# Side-chain edits in a minibinder for flagellar protein FlaF

The target is FlaF from Rhodospirillales, possibly a single domain of it: MPSAGMPQIPESPMTEEIGDLSSLPLPEQEALSLAEAAIALDRARSGDNRAAELVAALNHNLEVWVAIRSLARSPGSPLPPNLKANLIRLSEYVAHTTFTNGATIGDSALNTLININMQLAEGLLEGQKNAPPVPGKG

The starting design is a minibinder of 75 residues: MSREEMFRKNKELAIELVREAAREEGVELPEEIEQLMIGIYGALLDVAEIEGDPDPEEKVREEVREFIRAVKASQ

Predicted starting complex, target first:
Amino acid sequence: MPSAGMPQIPESPMTEEIGDLSSLPLPEQEALSLAEAAIALDRARSGDNRAAELVAALNHNLEVWVAIRSLARSPGSPLPPNLKANLIRLSEYVAHTTFTNGATIGDSALNTLININMQLAEGLLEGQKNAPPVPGKG
Amino acid sequence: MSREEMFRKNKELAIELVREAAREEGVELPEEIEQLMIGIYGALLDVAEIEGDPDPEEKVREEVREFIRAVKASQ
Repeated sequence: MPSAGMPQIPESPMTEEIGDLSSLPLPEQEALSLAEAAIALDRARSGDNRAAELVAALNHNLEVWVAIRSLARSPGSPLPPNLKANLIRLSEYVAHTTFTNGATIGDSALNTLININMQLAEGLLEGQKNAPPVPGKG
Repeated sequence: MSREEMFRKNKELAIELVREAAREEGVELPEEIEQLMIGIYGALLDVAEIEGDPDPEEKVREEVREFIRAVKASQ
């Protein structure tokens, strides 16, 4: 392996892992989780037990964002530092909004959480084949 | 301005900022990376506006430039 010393990266076996930033986006699993959480939030607003369903959907969405934050903070993460910081900043907004509102969350804040998730999921799911766009509600 | 109008405005602004910075740095972004940046920075513009930050466009412009410079350096 003629790794021309350019791998200023110290551990010899990891050089290929970071060589192409186009391969660094969050895993597809996280994109699907973001989209599913957004769908759950949207459905909870019309649920039979709205308050309980909103709390469950909000907590699930928070768990998705905790996982994203953990990936961004992982010592082995190949993400650029400013992408890490931005994901952490978004996760902080999600957590703050969840804890401040809980079951009393208004439509405006709920739509913002849904929009954040769908925008990220869209980018992660291959740009041109975004998660199913929902142009109308029905 | 409705929240949905804000989302649209900020997504369009994010598109402009990403493409402007890529053009300035002479970087051709893979489409997957461009779409991710648009989503993240559109969301950050929304959050900054909701939280009353004083100059969200300028901060995001600088952050987009830094991201694109990091992409450039990895090539």

The site on FlaF is mostly helical. It combines hydrophobic residues, including Leu83, Leu90, Ile116, Leu120 and Leu124, with polar ones such as Asn86, Asn115, Gln119 and Glu122. The binder lays its second helix along this surface, with further contacts from its first and third helices.

All structures and effects here are computed rather than measured, each effect resting on how a structure prediction model scores the interface. Every step edits the binder and is compared with the running best, initially the starting design.

1. What happens on changing leucine 44 to glutamine? Prediction: computed binding goes down sharply, and the edit is dropped. In the second helix, Leu44 rests against target Asn86, Arg89 and Leu90. Glutamine gives up that packing for a hydrogen bond to Asn86. A polar amide is probably a poor substitute for a hydrocarbon side chain beside target Leu90.

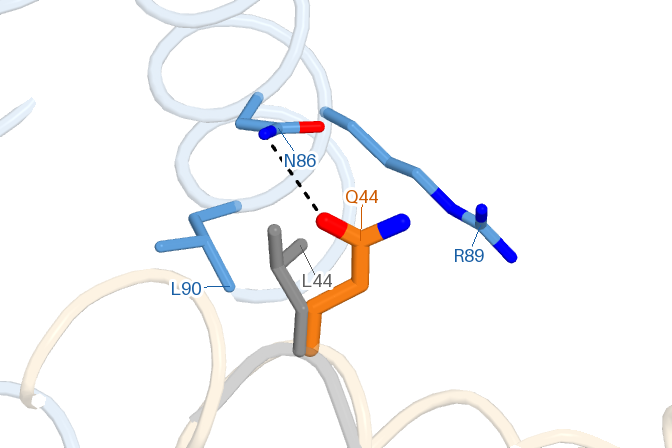
Leucine 44 to glutamine near target Asn86, Arg89 and Leu90, with the old side chain gray, the new one orange and target residues blue. Here and below, any dashes link polar atoms that lie close in one sampled model; the discussion ignores those that don't recur across predictions.

2. How does the design respond to phenylalanine 7 to isoleucine together with lysine 11 to valine? Prediction: the pair is far inferior by the score and is discarded. Both positions are in the first helix. Phe7 lies against target Asn111, Thr112 and Asn115, of which isoleucine reaches only Asn115. Val11 touches target Gln119 but cannot keep the lysine's salt bridge to Glu122. The binder also shifts, its Arg3 leaving target Ser108 and Thr112 for a salt bridge with Asp42, near the like-charged Arg45. Losing the ring, the charge or both could be responsible.

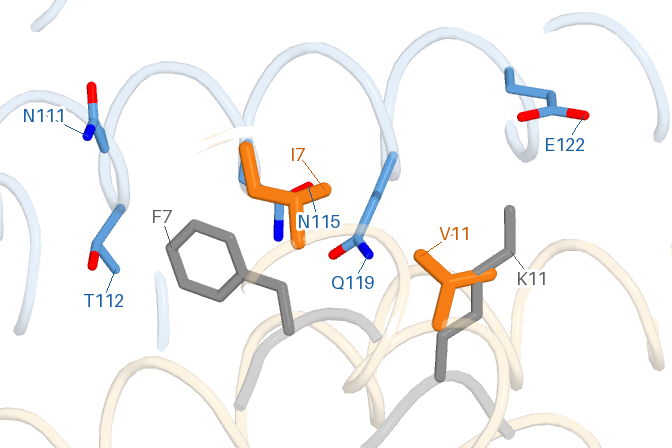
Phenylalanine 7 to isoleucine and lysine 11 to valine, with target Asn111, Thr112, Asn115, Gln119 and Glu122.

3. What is the effect of glutamate 51 to phenylalanine? Prediction: it is expected to destabilize the complex greatly, so glutamate stays. Glu51, in the second helix, only grazes target Tyr93, whereas phenylalanine packs against it. Pairing aromatic rings looks reasonable, and the contacts do not explain the loss.

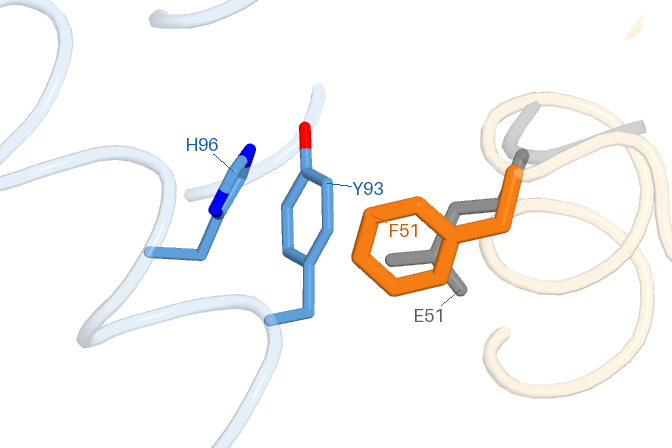
Glutamate 51 to phenylalanine, with target Tyr93 and His96.

4. What follows from glutamate 4 to serine? Prediction: the edit is deleterious by the score and is not kept. Neither side chain at this first-helix position makes lasting contact with FlaF. Serine generally favors helices less than glutamate does, which might matter, but the interface offers no explanation.

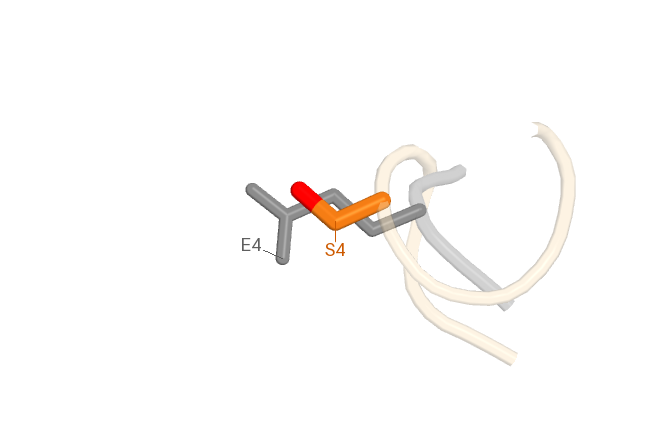
Glutamate 4 to serine, with no target residue near enough to draw.

5. How do valine 47 to methionine and phenylalanine 67 to glutamine fare together? Prediction: computed binding falls steeply, and neither is retained. Met47 lies against target Tyr93, as valine does. In the third helix, Gln67 preserves the ring's contacts with target Pro80 and Leu83, adds Asn82 and hydrogen-bonds to the Leu83 backbone. Binder Met37 and Tyr41 also reach Leu83, but binder Ile40 loses target Leu120. The added contacts may not make up for a poorer hydrophobic fit, though neither edit can be blamed alone.

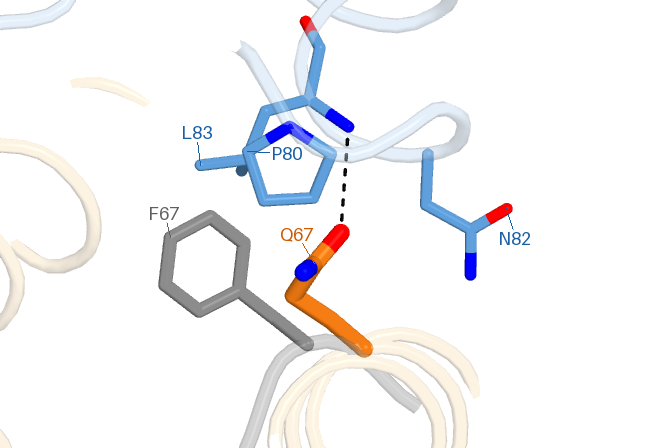
Phenylalanine 67 to glutamine, with target Pro80, Asn82 and Leu83.

6. What does isoleucine 40 to tryptophan do? Prediction: the variant is far inferior by the score and is set aside. From the middle of the second helix, Ile40 nestles among target Leu83, Asn86 and Leu120. With tryptophan, the model cannot place the binder reliably, so no new contacts can be described. The double ring is probably too bulky for this space.

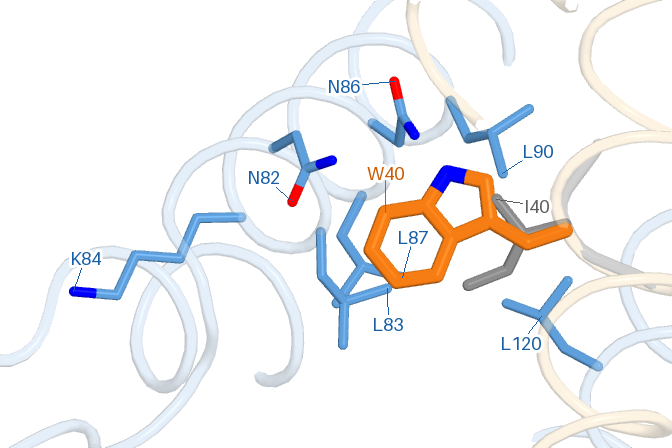
Isoleucine 40 to tryptophan, overlaid on the earlier design's pose among target Leu83, Asn86, Leu87, Leu90 and Leu120.

7. What about isoleucine 40 to phenylalanine with phenylalanine 67 to asparagine? Prediction: the pair is expected to be strongly deleterious and is rejected. The binder's placement is again uncertain. A ring at position 40 may crowd the target's leucines, while asparagine offers little hydrophobic surface to target Pro80 and Leu83. Both readings agree with steps 5 and 6, but this step cannot separate them.

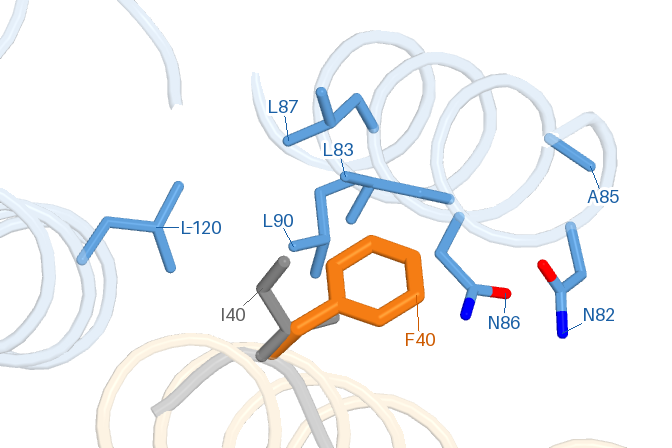
Isoleucine 40 to phenylalanine, overlaid on the earlier design's pose among target Leu83, Asn86, Leu87, Leu90 and Leu120.

8. How does glutamate 63 to leucine affect the complex? Prediction: computed binding goes down, so Glu63 remains. This third-helix glutamate forms a salt bridge with target Arg89 and a backbone hydrogen bond to Asn82. Leucine loses both and merely brushes target Asn86, against which binder Tyr41 now packs. The missing polar interactions are a plausible cause.

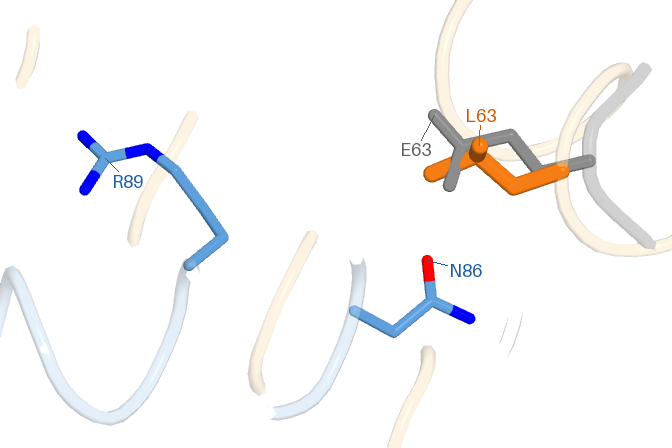
Glutamate 63 to leucine, with target Asn86 and Arg89.

9. What comes of glycine 42 to glutamine? Prediction: it strongly destabilizes the modelled complex and is dropped. Gly42, in the second helix, hardly reaches target Gln119, while glutamine presses against it. Elsewhere, binder Glu31 comes close to target Glu126, another negative charge. The long side chain may be more than the gap between the helices comfortably holds.

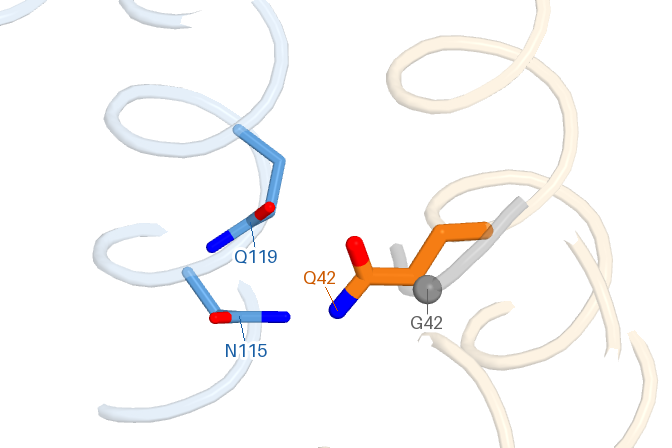
Glycine 42 to glutamine, with target Asn115 and Gln119.

10. What results from phenylalanine 7 to tyrosine plus alanine 43 to methionine? Prediction: by the score this variant is much inferior, and the starting design remains the running best. Phe7 meets target Asn111, Thr112 and Asn115, and the small Ala43 fits against target Leu90 and Ile116. The edited binder has no dependable modelled position. Crowding by methionine is a reasonable guess, although the tyrosine's added hydroxyl could contribute.

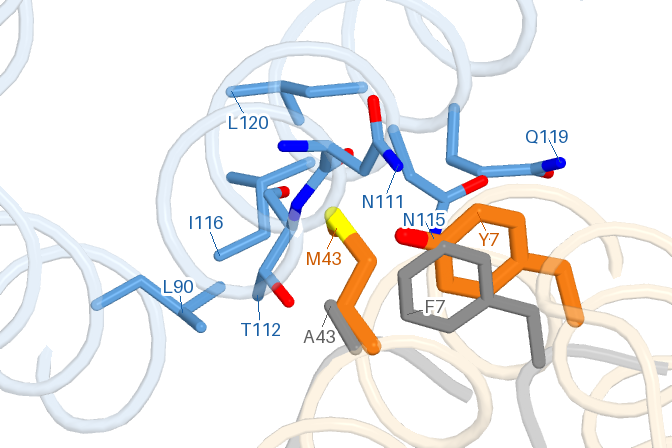
Alanine 43 to methionine and phenylalanine 7 to tyrosine, with target residues including Leu90, Asn111, Thr112, Asn115 and Ile116.

11. What happens with isoleucine 33 to leucine and glycine 42 to alanine? Prediction: the pair is expected to stabilize the complex, and both edits enter the running best. Ile33 only skims target Leu21, and Leu33 has no consistent partner here. Ala42 settles against target Gln119, which glycine scarcely touches. A methyl group may fill a gap too narrow for the glutamine of step 9, and alanine also favors a helix more than glycine does. Neither edit is tested alone, however, so the credit is uncertain.

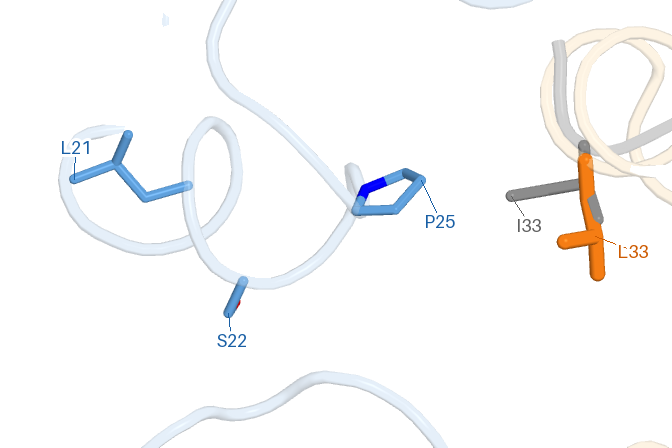
Isoleucine 33 to leucine, with target Leu21, Ser22 and Pro25.

12. How does glutamate 32 to glutamine fare? Prediction: computed binding goes up, and the edit is carried forward. Near the start of the second helix, Glu32 contacts target Leu24 and Gly127, whereas Gln32 contacts Gly127 and Gln128. The side chains are similar in size, so the neutral amide may simply suit these uncharged neighbors better than a carboxylate.

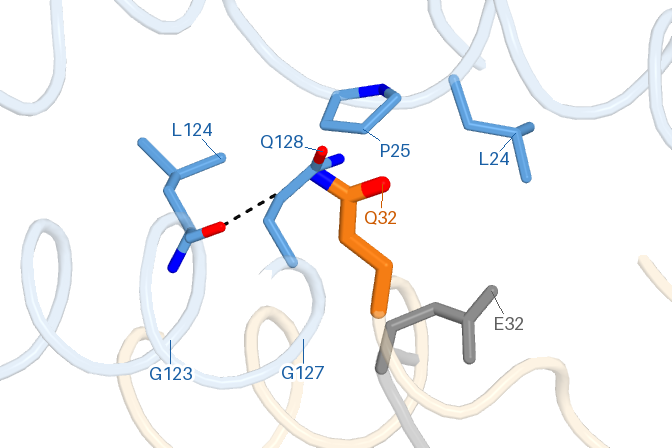
Glutamate 32 to glutamine, with target residues including Leu24, Gly127 and Gln128.

13. What is the effect of methionine 37 to alanine? Prediction: it is beneficial by the score and joins the running best. Met37, in the second helix, has no persistent target contact, yet the shorter alanine sits against target Leu83. The first helix adjusts too. Binder Arg3 exchanges packing on target Ser108 for Ile114, gains a backbone hydrogen bond to Asn115 and nears the like-charged Arg45. Binder Phe7 leaves target Asn111 and Thr112. Removing bulk may let the binder seat more closely.

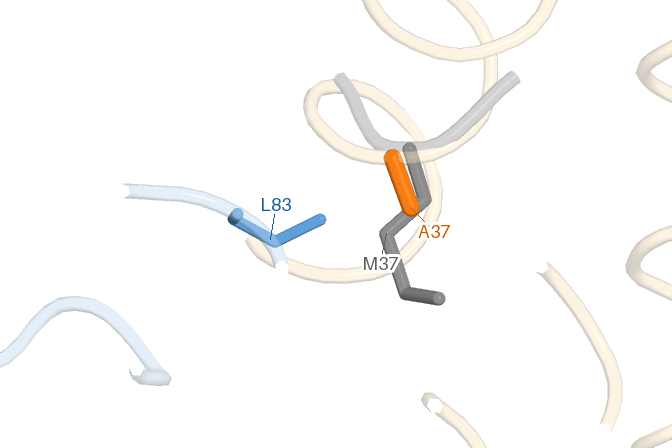
Methionine 37 to alanine, with target Leu83.

14. What does glutamate 31 to proline do? Prediction: the edit is expected to be neutral and is not adopted. Either residue makes only glancing contact with target Gly127. Proline often disrupts helices, but is probably tolerated here because it sits at the very beginning of one.

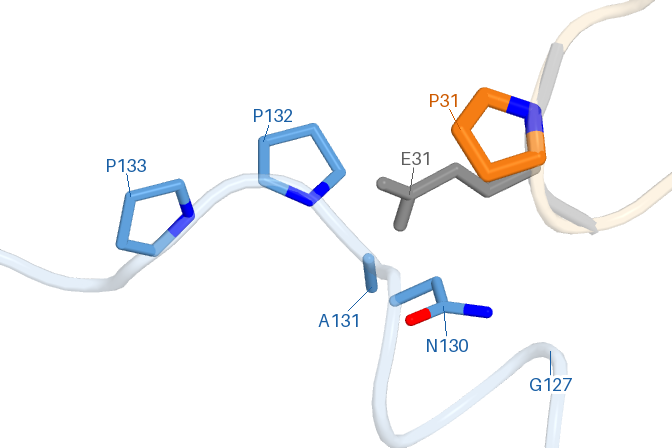
Glutamate 31 to proline, with target Gly127, Asn130, Ala131, Pro132 and Pro133.

15. What follows from lysine 11 to histidine? Prediction: computed binding is about unchanged, and lysine stays. In the running best, Lys11 forms salt bridges with target Glu122 and Glu126. Histidine instead leans on Glu122 and hydrogen-bonds to target Gln119. The new interactions appear roughly to offset the lost ones.

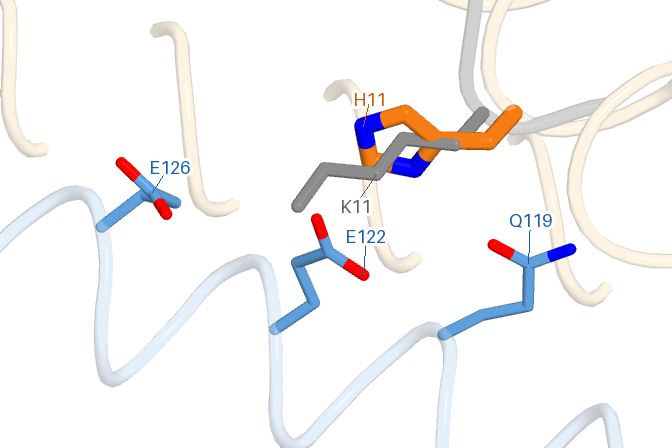
Lysine 11 to histidine, with target Gln119, Glu122 and Glu126.

16. How does the design respond to glutamate 31 to histidine with glutamine 32 to arginine? Prediction: it is about level by the score, so the running best stands. Where Glu31 just brushes target Gly127, histidine packs against Gly127 and Ala131 and hydrogen-bonds to the Glu126 backbone. Arg32 keeps the glutamine's contact with Gly127, adds target Leu21, and trades a hydrogen bond to the Ser22 backbone for bonds to the Leu21 backbone and Gln128. Binder Ile40 meanwhile loses target Leu120, so gains at the edge may be cancelled at the center.

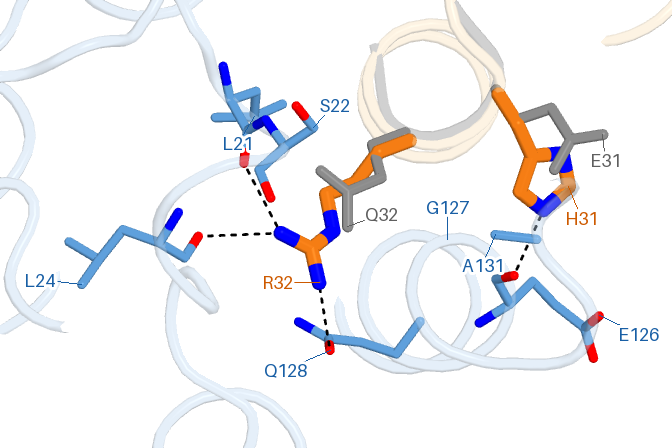
Glutamine 32 to arginine and glutamate 31 to histidine, with target residues including Leu21, Ser22, Glu126, Gly127, Gln128 and Ala131.

The overall best is the design from step 13, which carries glutamate 32 to glutamine, isoleucine 33 to leucine, methionine 37 to alanine and glycine 42 to alanine. It is far superior to the start by the score, and its interface is predicted with confidence.

Its sequence is: MSREEMFRKNKELAIELVREAAREEGVELPEQLEQLAIGIYAALLDVAEIEGDPDPEEKVREEVREFIRAVKASQ

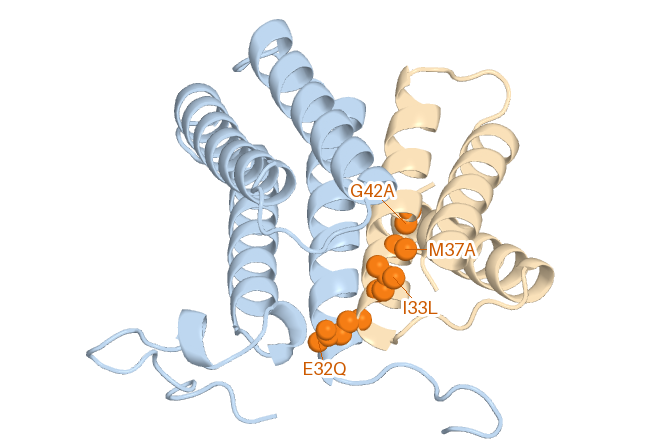
The whole final complex, with the target pale blue, the binder pale orange and side chains that differ from the start as orange spheres.

Against FlaF, the predictions favor a closely fitted hydrophobic face on the binder's second helix. Ile40 sits among target Leu83, Leu87 and Leu120, Leu44 and the small Ala43 meet target Leu90, and Leu36 covers target Leu124. Aromatic residues flank this face, with binder Phe67 on target Pro80 and Leu83, and binder Phe7 along target Asn115, Met118 and Gln119. The case for those rings and for Ala43 rests on paired edits, and Leu36 is untested.

The predictions also favor alanine at binder position 37, neutral glutamine over glutamate at 32, and alanine at 42 in company with Leu33. Position 11 does about equally well with lysine or histidine facing target Glu122, and position 31 is tolerant. Binder Tyr41 and Asp46, both unedited, supply modelled hydrogen bonds to target Asn86 and Gln119, respectively.

By the score, the things to avoid in the binder are a large ring at 40, glutamine at 42 or 44, and the tested replacements of Glu4, Glu51 and Glu63. Added contacts alone are a poor guide to predicted binding at this site, where side chains of suitable size and polarity appear to matter more.